The target is the ribosomal processing cysteine protease Prp from the Terrabacteria group.

Target sequence: MIQIRIREVDGHFIGLHFSGHAGSDEPGRDLICAAISSIAFGTLNALETMKPQQKLSVEENEIDIEVLNPDQVTDTILRTAYIQCETVRDQNQEFIQIKKEKVK

Starting nanobody, numbered sequentially along the chain: QVQLAETGGGLVQPGGARTLSCAASESISGMVVTGWYRQAPGKPRELVAEIFPRGSTKYGDSLKGRFTISRDNAANTVNLQMNNLAPEDTALYYCNAKKLEPGSIYNYWGQGTQVTVSS

In silico complex, binder last:
Amino acid sequence: MIQIRIREVDGHFIGLHFSGHAGSDEPGRDLICAAISSIAFGTLNALETMKPQQKLSVEENEIDIEVLNPDQVTDTILRTAYIQCETVRDQNQEFIQIKKEKVK
Amino acid sequence: QVQLAETGGGLVQPGGARTLSCAASESISGMVVTGWYRQAPGKPRELVAEIFPRGSTKYGDSLKGRFTISRDNAANTVNLQMNNLAPEDTALYYCNAKKLEPGSIYNYWGQGTQVTVSS
């Protein structure tokens, strides 16, 4: 199962975390993992291009984004990623779990 | 599938400098992260530095300021400039590239290049 966690402070999205595997097919053929990975890396690249100097981590089974200086641009980028993840989850609910967490 | 070849290791005196270079068999601009790790005897492999496709960098906690990662797209290399080397920097240095495949992030590793800082 893919775990997607959104971290929120005072109505701003400040973090996005991806972990796990969908297990909908074998590695290399898992379309659900491919879709979520594309959203994750697209979001990473958008932040790197438009609002660099965020905290980024990429490991084999884990992607984490932490926004160090939240503003309207970073919030829009992360909220768009959240909506895209929900779009994939809505027809794949057994493979994807999305949680929004208030922090601080 | 992706082959990584490290060069530039060797014996260095304390306070010295050295540049490591990693050549890739595929375009490094197509990787989602490229970088350097190191492993000293009896210790786990640790992050030294990594560079993202748009130029953002990340360094290991104790290495900031002495080491600089850069990418040369024309040569298709990822380079690590190491300054003010000390005996604790003695390790096997590995090039790493993370590539997005459908459904997975694959790690590719080089064979490693030894850097030895003699006391």

None of these binders has been made or tested, so all structures and binding effects are computed predictions.

The first variant is Pro102→Phe in CDR3, and predicted affinity increases. The proline rests against target Gly28 and shares a backbone hydrogen bond with it. Phenylalanine keeps the packing but gives up the bond, while binder Leu100 gains a contact with target Ser37. Removing the proline ring may let the loop settle differently against the target. Phe102 is carried forward.

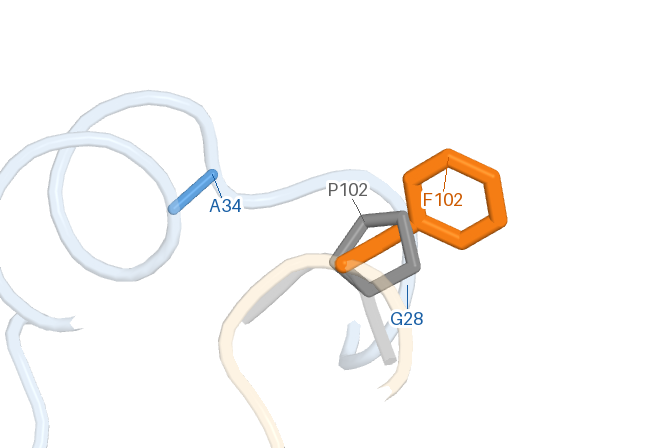
Pro102→Phe, with the old side chain in gray, the new one in orange, and target Gly28 and Ala34 in blue. In every panel, a dashed line is a polar contact in that particular model; only those that persist from model to model count as bonds in the text.

Gly103→Ser + Ile105→Lys, both in CDR3, is strongly disfavored by the calculation. In the best design so far, Gly103 only grazes target Cys33, Ala34 and Ser37, while Ile105 packs against target Phe41, Glu60 and Ile63. The variant cannot be placed reliably on the target. A charged lysine probably suits the hydrophobic Phe41 and Ile63 poorly, although the loss of glycine's flexibility could also contribute.

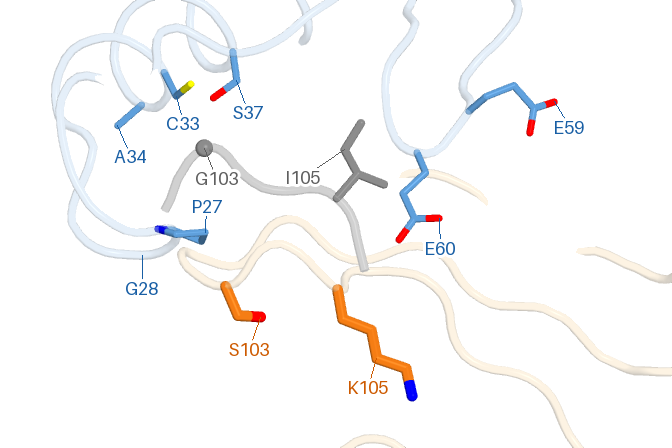
Gly103→Ser + Ile105→Lys, overlaid on the earlier design's pose near target Cys33, Ala34, Ser37 and Glu60.

With Arg54→Tyr in CDR2, predicted affinity is essentially unchanged. Both residues lie against target Glu48 and make a backbone hydrogen bond to it, and the tyrosine also touches target Asn45. A positive charge therefore seems dispensable here, despite the neighboring glutamate. The best design so far keeps Arg54.

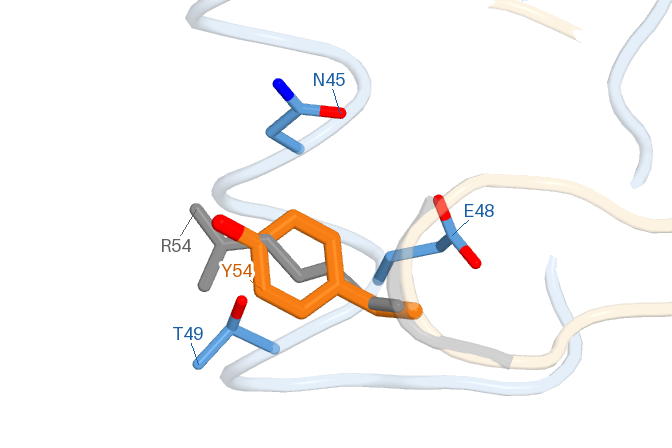
Arg54→Tyr beside target Asn45, Glu48 and Thr49.

The CDR3 pair Ile105→Val + Asn107→Ser is predicted to boost binding. The smaller valine stays on target Phe41 and Glu60 but no longer reaches Ile63. Where Asn107 hardly meets Glu60, serine packs against it and hydrogen-bonds to it through both backbone and side chain. Binder Lys98 also gains target Glu59, while binder Leu100 leaves target Ser37. The new bonds to Glu60 are a plausible source of the gain, but neither substitution is tested alone. Both are kept.

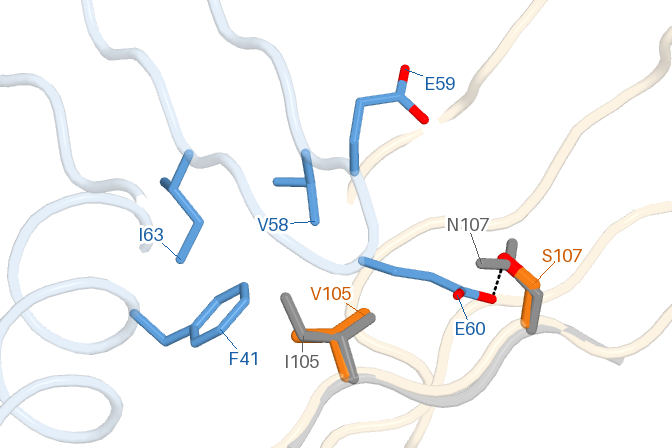
Ile105→Val + Asn107→Ser among target Phe41, Val58, Glu59, Glu60 and Ile63.

With Gly55→Tyr + Val105→Met, the modelled interface deteriorates. Tyr55 in CDR2 retains the glycine's backbone hydrogen bond to target Glu48, and Met105 touches target Phe41 and Glu60 just as valine does, so the added bulk finds no new partner. Elsewhere, binder Lys58, Leu100 and Ser104 pick up contacts with target Ser57, Ser37 and Gly28, respectively, but binder Ser107 loses its backbone bond to Glu60. That loss, or strain from replacing a loop glycine, may outweigh the additions.

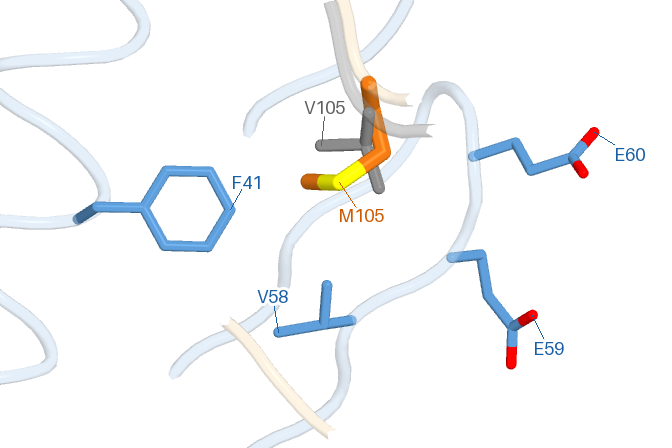
Val105→Met near target Phe41, Val58, Glu59 and Glu60.

Arg54→Lys + Ser56→Lys, both in CDR2, is expected to hurt binding severely. Arg54 packs against target Asn45 and Glu48 and hydrogen-bonds to Thr49, whereas Lys54 holds only Glu48. Ser56 bonds to Glu48 through both its backbone and its hydroxyl. Lys56 loses the side-chain bond and stretches to target Leu56 and the backbone of target Pro52 and Gln54. Opposite charge alone appears to be a poor replacement for well-placed hydrogen bonds on this helix, though the blame cannot be divided between the lysines.

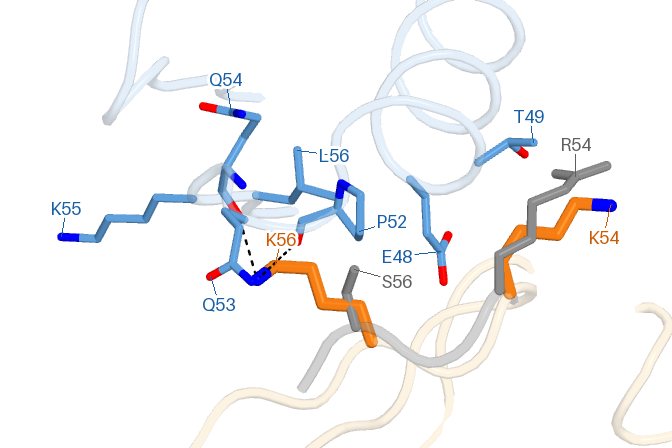
Arg54→Lys + Ser56→Lys with target Glu48, Thr49, Pro52, Gln54 and Leu56.

For Phe52→Trp + Val105→His, predicted affinity decreases sharply. Phe52 in CDR2 sits on a hydrophobic patch formed by target Leu44, Leu56 and Val58, and Val105 lies against target Phe41 and Glu60. No trustworthy binding pose emerges for the variant. Tryptophan may be too large for the patch, histidine may be too polar beside Phe41, or both.

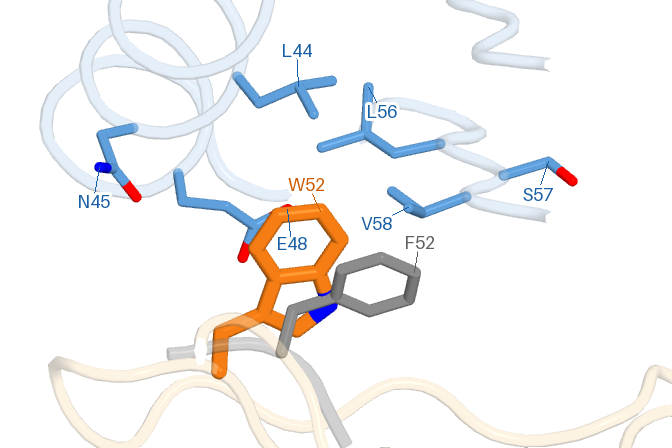
Phe52→Trp with target Leu44, Glu48, Leu56 and Val58.

Val32→Asp + Arg54→Glu + Ser107→Lys alters all three CDRs and is predicted to diminish binding greatly. Before the change, Val32 touches target Phe41, Arg54 engages target Asn45, Glu48 and Thr49, and Ser107 bonds to target Glu60. The new complex is too uncertain to give contacts. Each substitution carries a plausible cost: aspartate puts a charge against an aromatic ring, glutamate faces the like charge of Glu48, and lysine replaces a short hydroxyl side chain with a long, flexible one.

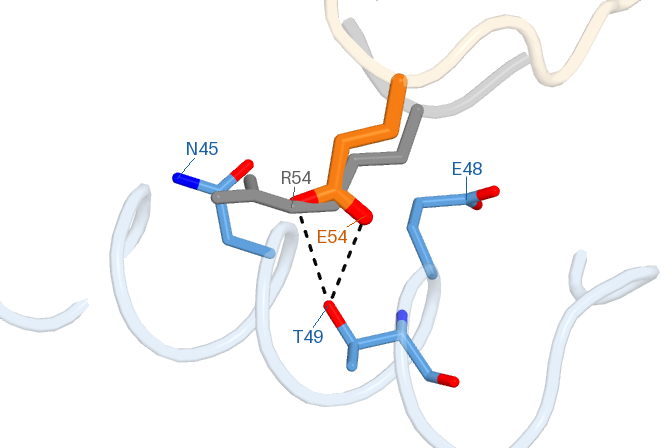
Arg54→Glu near target Asn45, Glu48 and Thr49.

Ser56→Gly + Gly103→Tyr is disfavored by the calculation. Gly56 keeps the backbone bond to target Glu48 but lacks serine's side-chain bond and packing. Tyr103 makes much fuller contact than the glycine, lying against target Gly28, Cys33 and Ala34 with a backbone bond to Ser37. Binder Lys58, Phe102 and Val105 gain contacts too, while Ser107 loses its side-chain bond to target Glu60. The added contacts apparently fail to compensate for the bonds lost at the two glutamates.

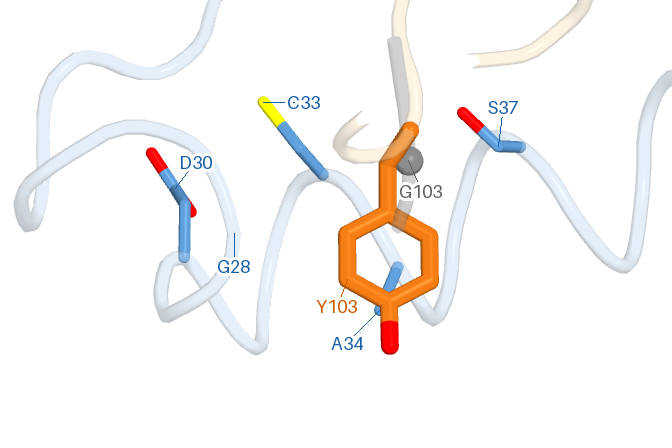
Gly103→Tyr beside target Gly28, Asp30, Cys33, Ala34 and Ser37.

Val32→Ile + Ser56→Thr adds a carbon to each side chain, and predicted affinity decreases. Ile32 in CDR1 keeps target Phe41 and also reaches Val58. Thr56 preserves all of serine's interactions with target Glu48 and adds packing against target Leu56. Since nothing is lost, the contacts do not explain the decline.

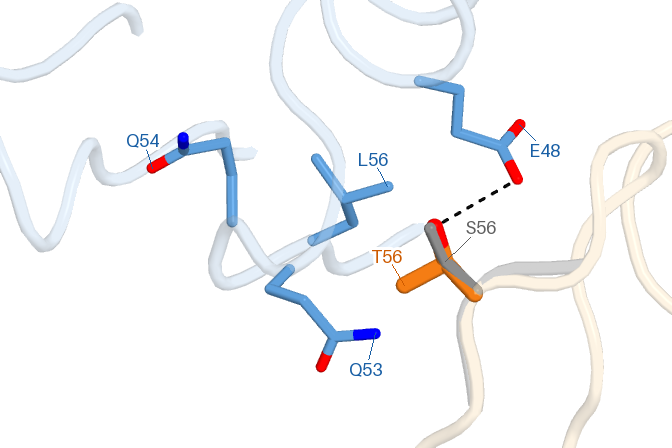
Ser56→Thr with target Glu48, Gln53, Gln54 and Leu56.

With Ser56→Thr + Ser104→Arg, the modelled interface improves. Threonine again holds target Glu48 and touches target Leu56. In CDR3, Ser104 has no lasting contact, whereas the longer arginine reaches target His21 and Pro27, and binder Val105 gains target Val58. Because the previous variant shares Thr56, the difference between them lies with its partners, suggesting that Arg104 helps, Ile32 hurts, or both. Thr56 and Arg104 join the best design so far.

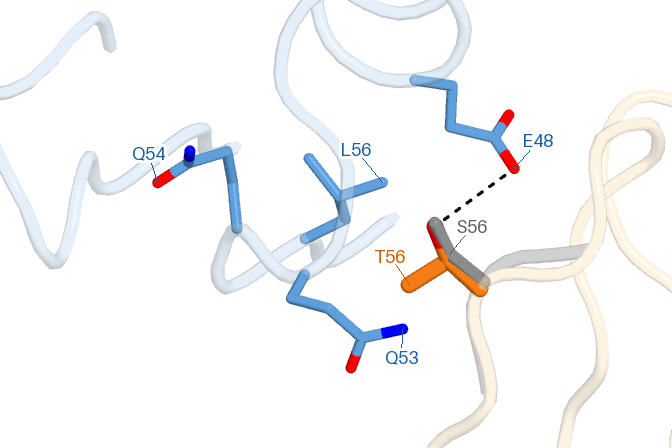
Ser56→Thr in this variant, near target Glu48, Gln53, Gln54 and Leu56.

Ser107→Gly makes no appreciable difference to predicted binding. Glycine keeps the backbone hydrogen bond to target Glu60 but loses the hydroxyl bond and the packing. Meanwhile binder Lys98 forms a salt bridge with target Glu59, binder Lys58 bonds to the backbone of target Leu56, and binder Val105 leaves target Val58. Either the hydroxyl contributes little or these shifts offset its loss. Ser107 stays.

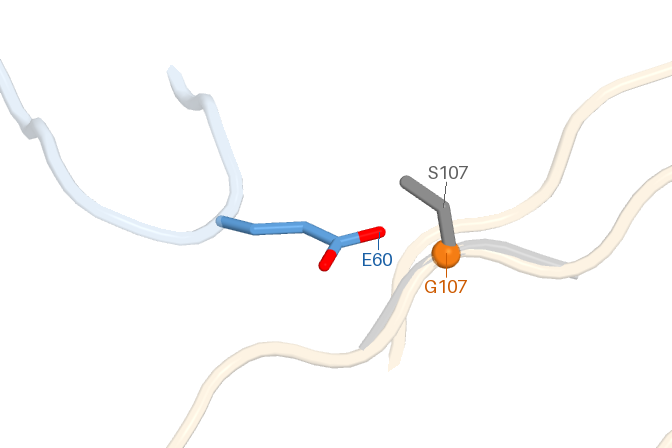
Ser107→Gly next to target Glu60.

Thr56→Phe is expected to hurt binding. The ring still packs against target Glu48 and Leu56, and the backbone bond survives, but phenylalanine has no hydroxyl to offer the Glu48 carboxylate. Binder Arg54 also loses its packing against target Asn45 and Thr49. Together with the lysine and glycine variants, this single substitution suggests that position 56 is best filled by a small hydrogen-bond donor.

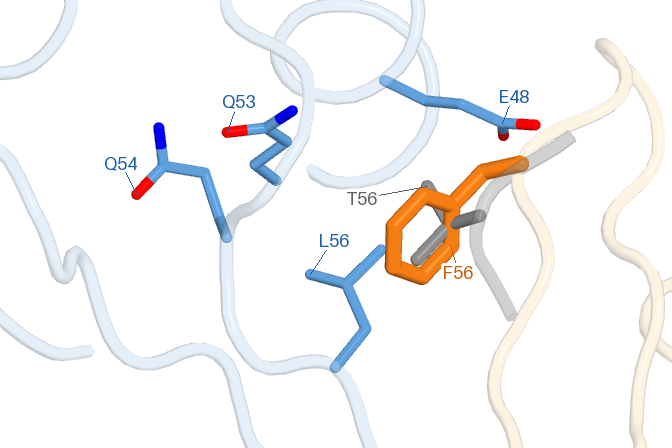
Thr56→Phe beside target Glu48, Gln53, Gln54 and Leu56.

Pro53→Arg + Arg54→Tyr + Tyr106→Arg is favored by the calculation. Tyr54 gives up arginine's hydrogen bonds to target Asn45 and Thr49, yet still lies across Asn45, Glu48 and Thr49 and keeps the backbone bond to Glu48. Positions 53 and 106 only brush the target before and after, near Glu48 and Glu60, respectively. Binder Val32 gains target Val58, binder Arg104 leaves target Pro27, and a close approach of like charges between binder Glu50 and target Glu59 disappears.

Arg54→Tyr alone is neutral in an earlier design, so the gain may depend on the new arginines, perhaps through attraction to the acidic surface or a loop freed of its proline. All three substitutions are carried forward.

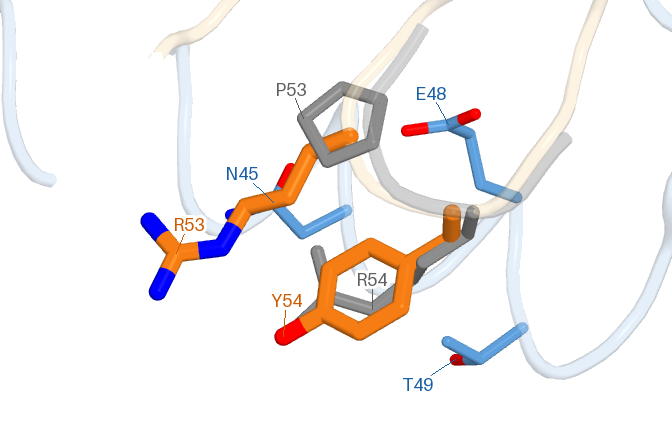
Pro53→Arg + Arg54→Tyr with target Asn45, Glu48 and Thr49.

With Tyr54→Asn, predicted affinity decreases steeply. The tyrosine spans target Asn45, Glu48 and Thr49, and without it the nanobody has no dependable modelled position. Asparagine can form hydrogen bonds, but it is probably too short to cover this face of the helix as tyrosine and arginine do.

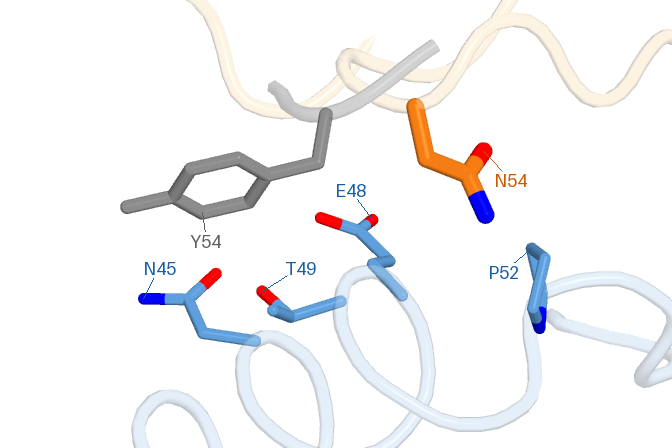
Tyr54→Asn near target Asn45, Glu48, Thr49 and Pro52.

Lys98→Phe in CDR3 is predicted to diminish binding by a large margin. Both side chains pack against target Val58 and Glu59, and the only contact lost is between binder Val105 and Val58, which hardly accounts for so large an effect. The lysine's charge may matter next to the acidic Glu59 and Glu60, or a rigid ring may fit poorly where a flexible chain can adapt.

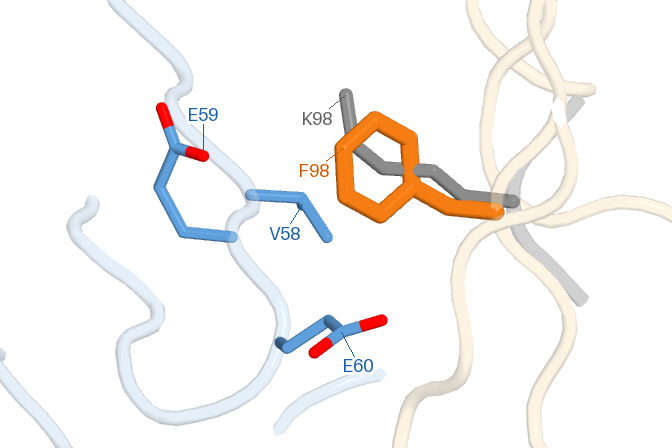
Lys98→Phe beside target Val58, Glu59 and Glu60.

For the CDR2 pair Tyr54→Lys + Lys58→Asn, the modelled interface deteriorates. Lys54 holds target Glu48 but loses tyrosine's contacts with Asn45 and Thr49, and binder Thr56 stops packing against Glu48. Binder Lys58 scarcely reaches the target, whereas Asn58 bonds to the backbone of target Leu56, and binder Phe52 gains target Ser57. Reduced coverage of the helix is the likelier cause, as it also accompanies the earlier lysine at position 54. Neither substitution is kept.

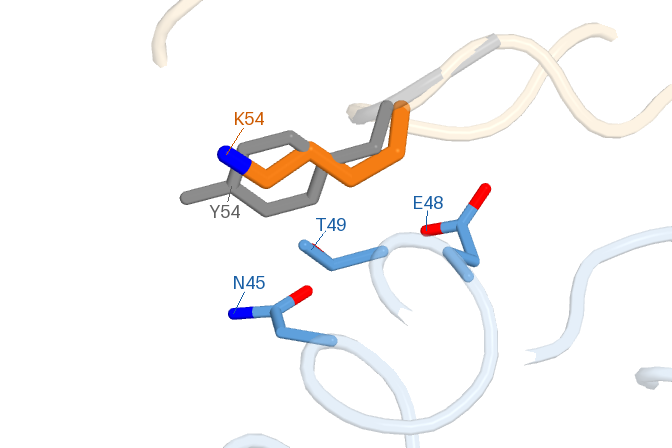
Tyr54→Lys with target Asn45, Glu48 and Thr49.

The best design overall carries Pro53→Arg + Arg54→Tyr + Ser56→Thr + Pro102→Phe + Ser104→Arg + Ile105→Val + Tyr106→Arg + Asn107→Ser. It is predicted to bind far better than the starting nanobody, and its interface is modelled with confidence.

Final sequence: QVQLAETGGGLVQPGGARTLSCAASESISGMVVTGWYRQAPGKPRELVAEIFRYGTTKYGDSLKGRFTISRDNAANTVNLQMNNLAPEDTALYYCNAKKLEFGRVRSYWGQGTQVTVSS

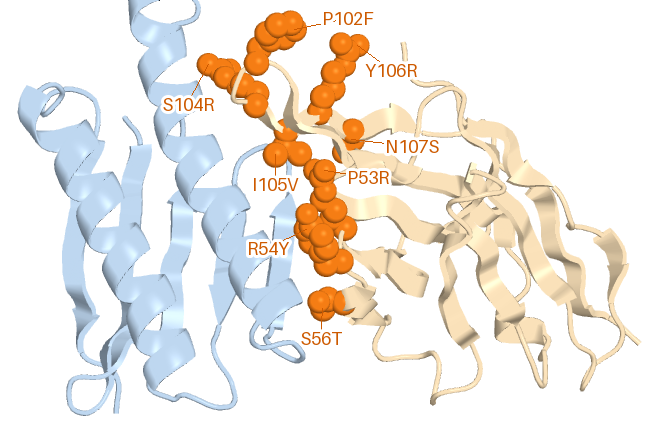
The final complex, with the target in pale blue, the binder in pale orange and the side chains that differ from the start as orange spheres.

Against this target, the predictions favor a binder whose CDR2 grips the helix around Glu48. Binder positions 54, 55 and 56 all make backbone hydrogen bonds to that glutamate. They do best with a large side chain at 54 that also covers target Asn45 and Thr49 (tyrosine or arginine), the original glycine at 55, and a small hydroxyl side chain at 56. The hydrophobic part of the interface pairs binder Phe52 with target Leu44, Leu56 and Val58, and binder Val32, Leu100 and Val105 with target Phe41.

In CDR3, the predictions favor lysine at 98 beside target Glu59, phenylalanine over proline at 102, and a small residue at 107 that keeps the backbone bond to target Glu60. Arginines at the rim accompany predicted gains, although none is tested alone. One of them, Arg104, touches target His21 and forms a salt bridge with Asp25 in the final design.

The calculation disfavors asparagine at 54 and phenylalanine at 56 or 98. It also disfavors combinations that put lysine at 54 or 56, or add charge or bulk at 32, 52 or 105. Extra contacts alone are a poor guide to predicted affinity, especially when they come at the cost of the hold on Glu48 and its helix.